The surface that the binder covered on this target, a DUF2067 domain-containing protein from Thermoprotei, centred on the end of a helix, the loop after it and the strand that follows. Other loops and the C-terminal tail flanked this patch. The binder was a nanobody, and residues in both chains are numbered sequentially, with no antibody scheme.

Target sequence: MEMMKAKYLVFSFRNSNEAIRFVEYIQRRLRGENVNIAVKGNKVKVILFRGQQDLDILASIVKKEYKDWILSTRKNVNGLYRHSIARLLRSAILETSIPINSIVDILRLKGFEARIREEYVETTADFDQVLKITELFSRNYKKVLELTGYTPMARRVVAIAMTVCEMDVTLLTEKLIKIGVIFLDGNSGRKSLKMSYREAISKIAELCEEHGDKNY

Starting binder: QVQLVESGGGLVQPGGSLRLSCAASGSNFSRNLMGWYRQAPGKQRELVAHISSRGYIDYADSVKGRFTISRDNAKNTVYLQMNSLKPEDTAVYYCNEKDVLPPVGGDPYAPPKDSWGQGTQVTVSS

Predicted starting complex, target first:
Amino acid sequence: MEMMKAKYLVFSFRNSNEAIRFVEYIQRRLRGENVNIAVKGNKVKVILFRGQQDLDILASIVKKEYKDWILSTRKNVNGLYRHSIARLLRSAILETSIPINSIVDILRLKGFEARIREEYVETTADFDQVLKITELFSRNYKKVLELTGYTPMARRVVAIAMTVCEMDVTLLTEKLIKIGVIFLDGNSGRKSLKMSYREAISKIAELCEEHGDKNY
Amino acid sequence: QVQLVESGGGLVQPGGSLRLSCAASGSNFSRNLMGWYRQAPGKQRELVAHISSRGYIDYADSVKGRFTISRDNAKNTVYLQMNSLKPEDTAVYYCNEKDVLPPVGGDPYAPPKDSWGQGTQVTVSS
Repeated sequence: MEMMKAKYLVFSFRNSNEAIRFVEYIQRRLRGENVNIAVKGNKVKVILFRGQQDLDILASIVKKEYKDWILSTRKNVNGLYRHSIARLLRSAILETSIPINSIVDILRLKGFEARIREEYVETTADFDQVLKITELFSRNYKKVLELTGYTPMARRVVAIAMTVCEMDVTLLTEKLIKIGVIFLDGNSGRKSLKMSYREAISKIAELCEEHGDKNY
Repeated sequence: QVQLVESGGGLVQPGGSLRLSCAASGSNFSRNLMGWYRQAPGKQRELVAHISSRGYIDYADSVKGRFTISRDNAKNTVYLQMNSLKPEDTAVYYCNEKDVLPPVGGDPYAPPKDSWGQGTQVTVSS
């Protein structure tokens, strides 16, 4: 019989509320594992029980979850969060598979600083804002994927524009045709981009500005 | 050329208030992310607050509840109302403007192009 080993991990937080929020997250992430989790003030102790080889793997996973959670909940001195792409996609209720680069373009169109750095979305938007945008885009993208008569890039641009401008697919497609971003290709019978993807994104910015130029 | 001019800095006692203004020219202000940063001697410049073109606001934890950022797109101006000031708020405050959309044909992975004001001193003396 192999002896059960234990490994102790201690994580510190800014305050007890932050520690409690991490416990709520990590308990769900570790559901079904042989672990004890205790909160004392602003510290969280995680005790892992396994055979030695599995124990080191599980401990590495928990340390990674802690690091990614901290990066996602604490902005740096430039006001940027770093959200793990894997954690984002695992956390979102997705209606369909989505291209992560579309989320970055939507964030930029909504006025956030955003880019992909390694396995992270680095952005001024907090995790909840990115999560909500991701879920909304997923729903809009599914709607467009269920339609016929669009090229793949036209589908992506339409779904992005639906998400940024919060408009129905029919009305939005009509607007995009009217301003020359999308055209009906007479040879294929499909709606296609009339310009590069990057140019189309720039036109979406102008379209939504007409609807949202307000003081705050 | 984008120009950012800060005003409203000064000397104030602890618990006092100041209102900073930043007037922007030569930019597409209503589209851009606006922010206030500060730098105390010997420290790294840090975000104080930013406000997106769509009105999404974020604050540094140290100023939350005491400072309020706002923007007036008609006047191309961003404001920082600073209340309940503390000695640790003493710094040079800089206005920042970011164009968060990469230019067509530019590097989409590059940091956003931004502009900075010359700064305004805020001193909270005990």

The binder's CDR3 lay across the target's R108 to R115. CDR2 met the target around K110 to F112 and at K75, while the framework reached the target's V77 loop and its tail, ending at Y216. All structures and outcomes here were computed, so statements about binding are predictions of interface quality, untested by experiment.

Each step made substitutions in the working design, the best binder so far, which at first was the starting sequence.

With L33Y/S53G, the binder's predicted affinity fell steeply. L33 in CDR1 had only grazed the target's G111, E113 and T124, and S53 in CDR2 had been similarly peripheral. The variant could not be placed reliably on the target. Added bulk at 33 or a looser backbone at 53 may have disturbed the loops, but such faint contacts explained little.

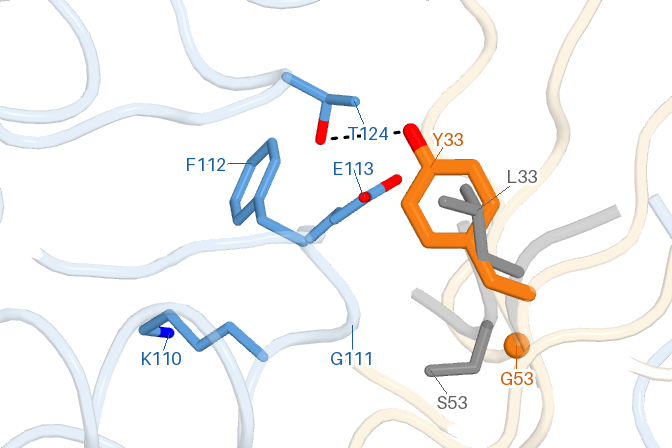
L33Y/S53G near target K110 to E113 and T124, with old side chains gray, new ones orange and target residues blue. The close-ups each come from a single predicted structure, whose polar contacts are dashed; the text counts only contacts that most of the models share.

For the R54G/Y56R variant, we would expect much weaker binding than the working design's. In CDR2, R54 had rested against the target's K110 despite their like charges, and Y56 against its F112. No trustworthy binding position emerged. The pair removed both side chains while keeping a positive charge in the area, so any repulsion may simply have moved.

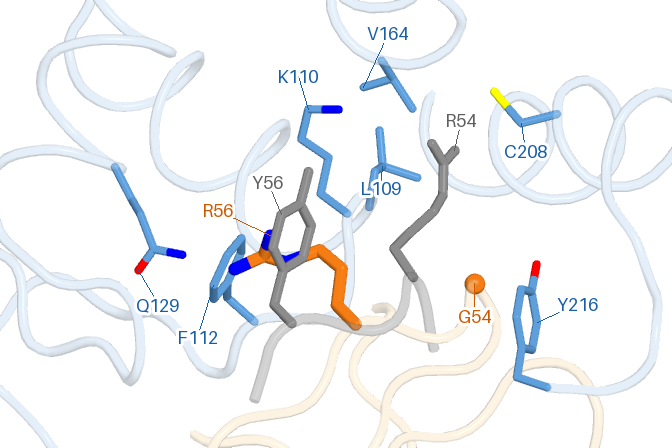
R54G/Y56R with target L109, K110, F112 and Q129.

The V100T/V104L variant's affinity probably sank below the working design's. V100 in CDR3 had nestled among the target's R108, G111, F112 and E113. Threonine, similar in shape but polar, hydrogen-bonded to the R108 backbone and kept close packing only with F112. The binder's residue 104 moved from target E199 to S202, and its P102 lost R108. The new bond apparently did not repay the lost packing.

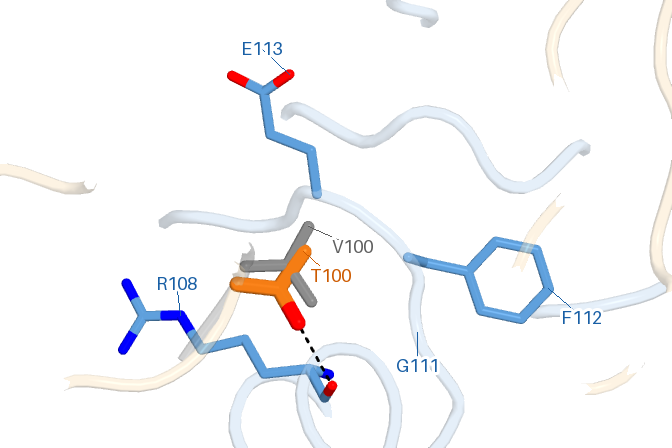
V100T with target R108, G111, F112 and E113.

The complex between the target and the V100R/L101Y variant was predicted to be far less tight than the working design's. Beside V100, the binder's L101 had leaned on the target's R108 and L109. The variant's placement was uncertain, but arginine plausibly suited position 100 poorly, being long and positively charged next to target R108. The tyrosine's share could not be separated.

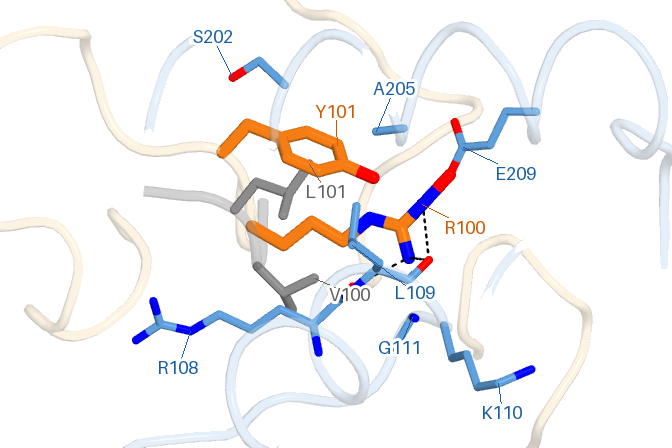
V100R/L101Y with target R108 to G111, S202 and A205.

In terms of predicted binding, S53E/L101F made the binder markedly inferior to the working design. It put a charge where S53 had skimmed the target's K110, G111 and Y216, and a ring where L101 had met the target's helix. With no dependable model of the complex, neither substitution could be singled out.

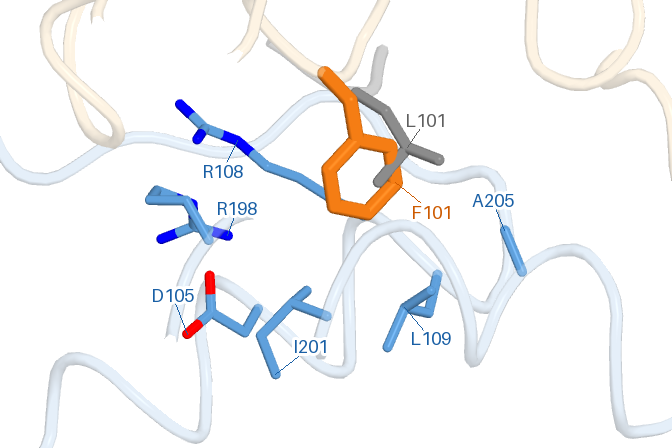
L101F with target R108, L109, I201 and A205.

The I51P/A110G variant was dropped, with far worse binding predicted. I51 in CDR2 had touched the target's Y216, and A110 in CDR3 had brushed its R115. The variant found no convincing position. Proline removes a backbone hydrogen-bond donor and glycine adds flexibility, so altered loop shape was a possible cause.

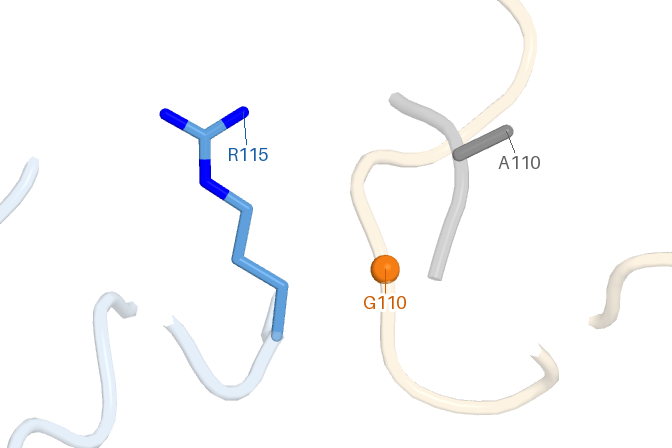
A110G beside target R115.

With I51V/K98E, modelled affinity dropped sharply. Valine shortened the side chain that had met target Y216, while K98E reversed a CDR3 charge lying against target E113. No reliable complex was obtained, though repulsion between the two glutamates would be a reasonable explanation.

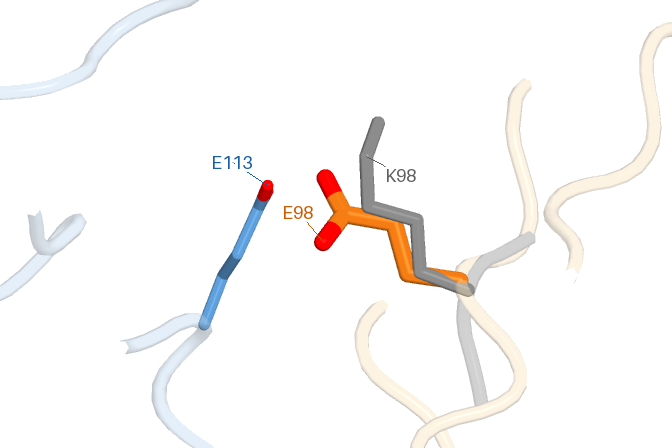
K98E beside target E113, with the variant superimposed on the earlier design's pose.

For L33R/P112E, we would expect binding far weaker than the working design's. The binder's P112 had sat against target E113, which L33 had also grazed. Here too the placement was unresolved. Glutamate would bring like charges together and remove proline's restraint on CDR3, although the long arginine could also have been responsible.

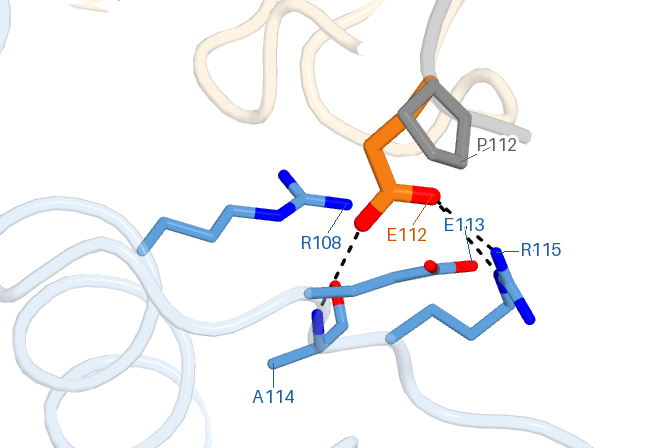
P112E with target R108, E113, A114 and R115.

The Y56E/L101Q variant's predicted affinity sank well below the working design's. E56 still met the target's F112, but Q101 barely reached R108 and L109, which leucine had pressed against. The binder's V100 also lost target R108, and its H50 lost T124. A polar amide probably made a poor partner for target L109, though the glutamate may have contributed. The starting sequence remained the working design.

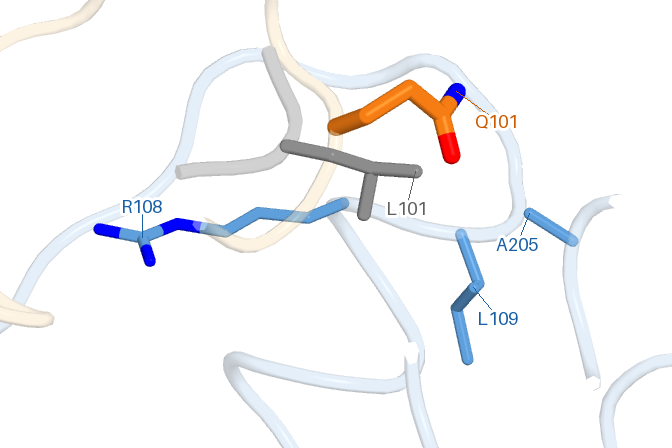
L101Q with target R108, L109 and A205.

The complex of the target with the Y56T/D114T variant was predicted to be tighter than the working design's. T56 only brushed the target's F112, and the binder's position 114 had no steady contact before or after. The gains lay elsewhere in CDR3: K98 formed a salt bridge with target E113, V104 moved from E199 to R198, and D107 replaced P108 in a backbone-mediated hydrogen bond to target R108. Removing the charge at 114 may have let the loop settle differently, but that substitution was not tested alone. Both were carried into the new working design.

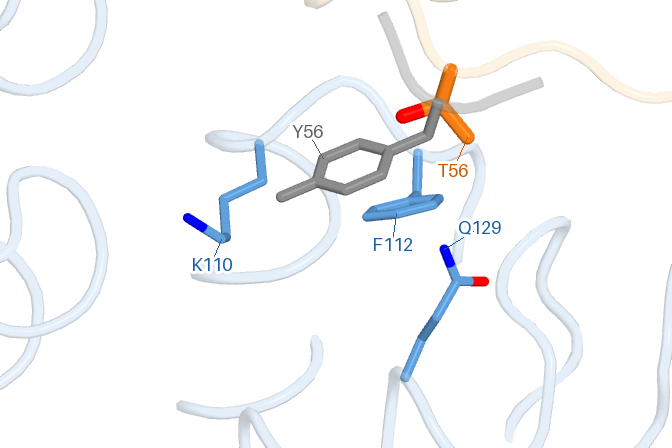
Y56T with target K110, F112 and Q129.

As for binding, D107N/P108M presumably left the binder far inferior to the working design. Besides D107's bond to target R108, the binder's P108 had lain against the target's N101, V104 and I116, pairing backbone to backbone with I116. The variant could not be positioned with confidence. Backbone bonds depend on loop shape, which a flexible methionine or the loss of aspartate's charge could have changed.

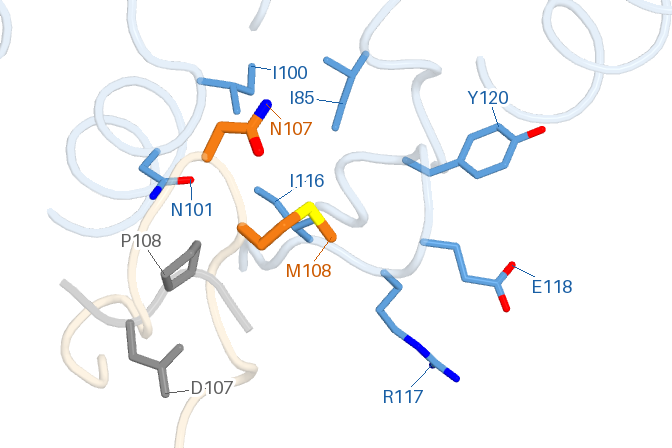
D107N/P108M with target N101, I116 and R117, the variant overlaid on the earlier design's pose.

The S52F/G106P variant was set aside, with worse binding predicted. S52 in CDR2 had skimmed target G111, whereas F52 reached T124. The binder's H50 lost that same T124, and its R54 left K110, suggesting that the ring displaced its neighbours. In CDR3, P106 gave up glycine's light touches on target D105, Y197 and R198. New packing by the binder's L101 and P102 against target A205, L109 and I201 evidently did not compensate.

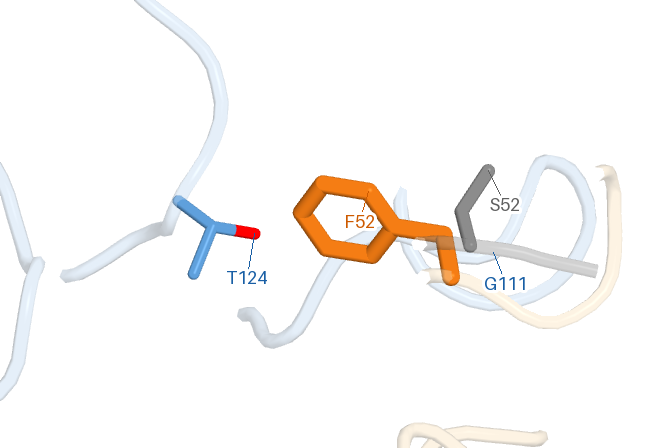
S52F with target G111 and T124.

With G106W/P112Y, predicted affinity fell a long way. W106 lay against the target's D105, R108 and R198, with a backbone hydrogen bond to R198. Y112 kept target E113 and bonded to the A114 backbone. However, the whole binder shifted, and its V100 lost target G111 and F112. The large rings seemingly made their contacts at the expense of the central fit.

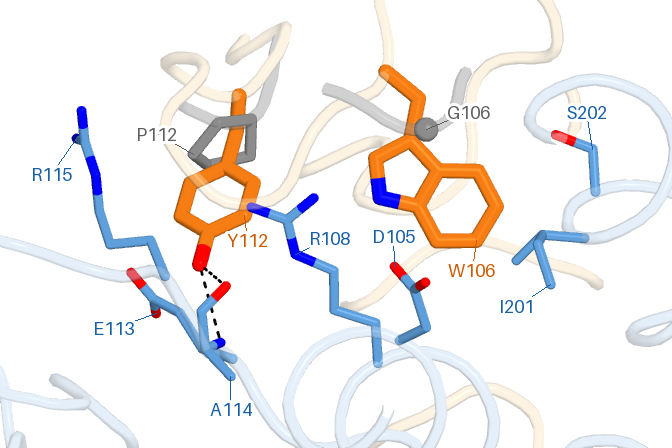
G106W/P112Y with target D105, R108 and E113 to R115, the old binder superimposed on the new pose.

For the T56Y/P102A variant, we would expect stronger binding than the working design's. The restored tyrosine again lay against target F112. P102 had rested on target R108, whereas A102 made a backbone hydrogen bond to R198. The binder's P103 now packed against and bonded to R108, and its V104 moved from target R198 to D105, while L101 let go of R108. Replacing proline may have freed CDR3 to fit the helix better, though the tyrosine could share the credit. This became the working design, with T114 retained.

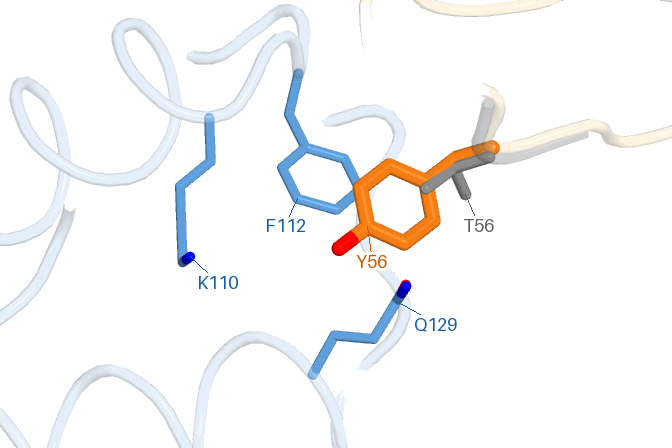
T56Y with target K110, F112 and Q129.

The G55K/L101F variant's affinity probably stayed level with the working design's. F101 kept leucine's contact with target L109 and added A205. In CDR2, K55 made no steady contact, and the binder's I51 and R71 lost target Y216. Gains and losses may have cancelled, and neither substitution was kept. Phenylalanine could thus be accommodated at 101, which suggests that the earlier S53E/L101F result owed something to the glutamate or to the earlier CDR3 sequence.

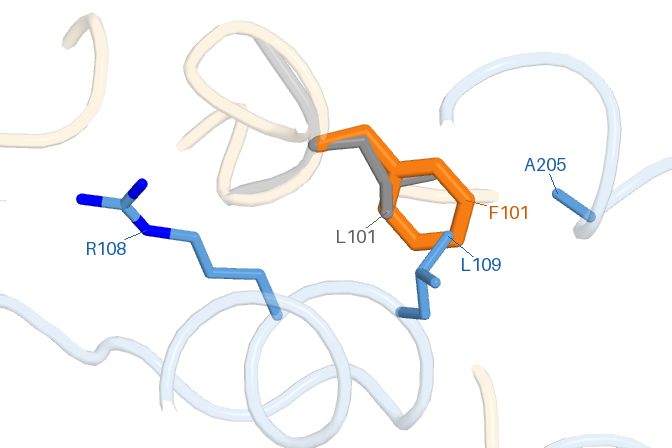
L101F with target R108, L109 and A205.

The complex with the V100N/D107T variant was predicted to be much looser than the working design's. N100 traded valine's packing against target G111, F112 and E113 for contact with R108 and hydrogen bonds to the F112 and A114 backbones. T107 kept the backbone bond to target R108. The binder's G106 gained bonds to R108 and R198, but A102 and P103 lost their hold on them. As with threonine, a polar group at 100 seemed a poor exchange for nonpolar fit, although D107T may also have mattered.

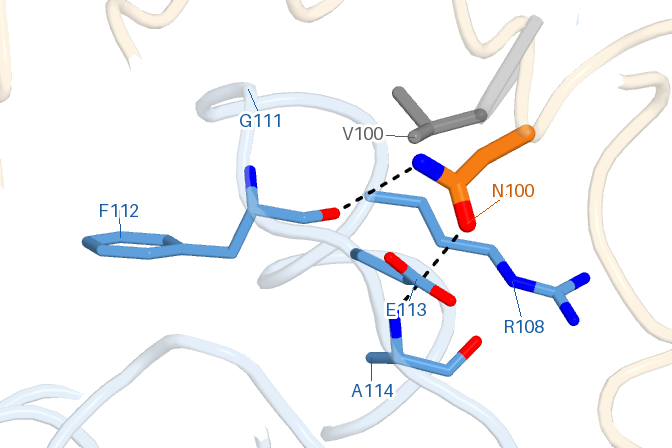
V100N with target R108 and G111 to A114.

In predicted binding, H50E/P111R made the binder much inferior to the working design. H50 in CDR2 had rested on target T124, which E50 scarcely reached. P111 in CDR3 had lain against target R115, and arginine kept that contact but put positive charges side by side. The binder's Q44 and L47 also lost target V77 and N78, respectively. Repulsion and poorer packing could both have contributed.

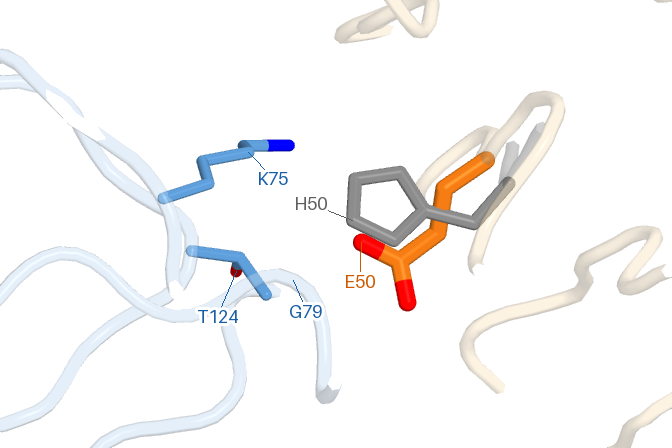
H50E with target K75, G79 and T124.

The best design overall was therefore the one reached with T56Y/P102A. It differed from the start only by P102A/D114T, had a confidently modelled interface, and was predicted to bind far better.

Final binder: QVQLVESGGGLVQPGGSLRLSCAASGSNFSRNLMGWYRQAPGKQRELVAHISSRGYIDYADSVKGRFTISRDNAKNTVYLQMNSLKPEDTAVYYCNEKDVLAPVGGDPYAPPKTSWGQGTQVTVSS

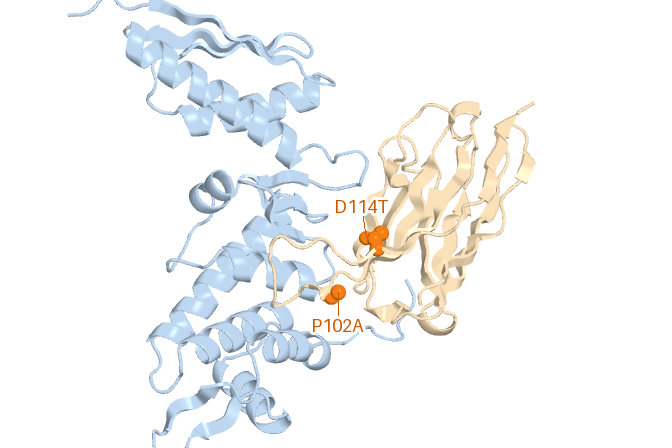
The final complex, with the target pale blue, the binder pale orange and side chains that differ from the start as orange spheres.

Because substitutions always came in pairs, the preferences at single positions remain inferences. The predictions favored a CDR3 fitted closely around the target's R108, held largely by hydrogen bonds from the binder's backbone at 103, 107, 108 and 110, with further backbone bonds to target D105, R198 and I116. Alanine at 102 and threonine at 114 accompanied that fit. The binder did best with a compact nonpolar valine at 100 against target G111 to E113, a hydrophobic residue at 101 against L109, and lysine at 98 opposite E113. Around this centre, the best design kept H50 against target T124, Y56 against F112 (though threonine was tolerated), acidic D58 and D61 facing K75 and R14, and framework contacts with the V77 loop and the tail.

The predictions disfavored variants with polar or charged residues at binder position 100, proline or tryptophan in place of G106, or replacements for the prolines at 108, 111 and 112. They also argued against new like charges beside the target's E113 or R115, and against extra contacts gained by displacing the central fit.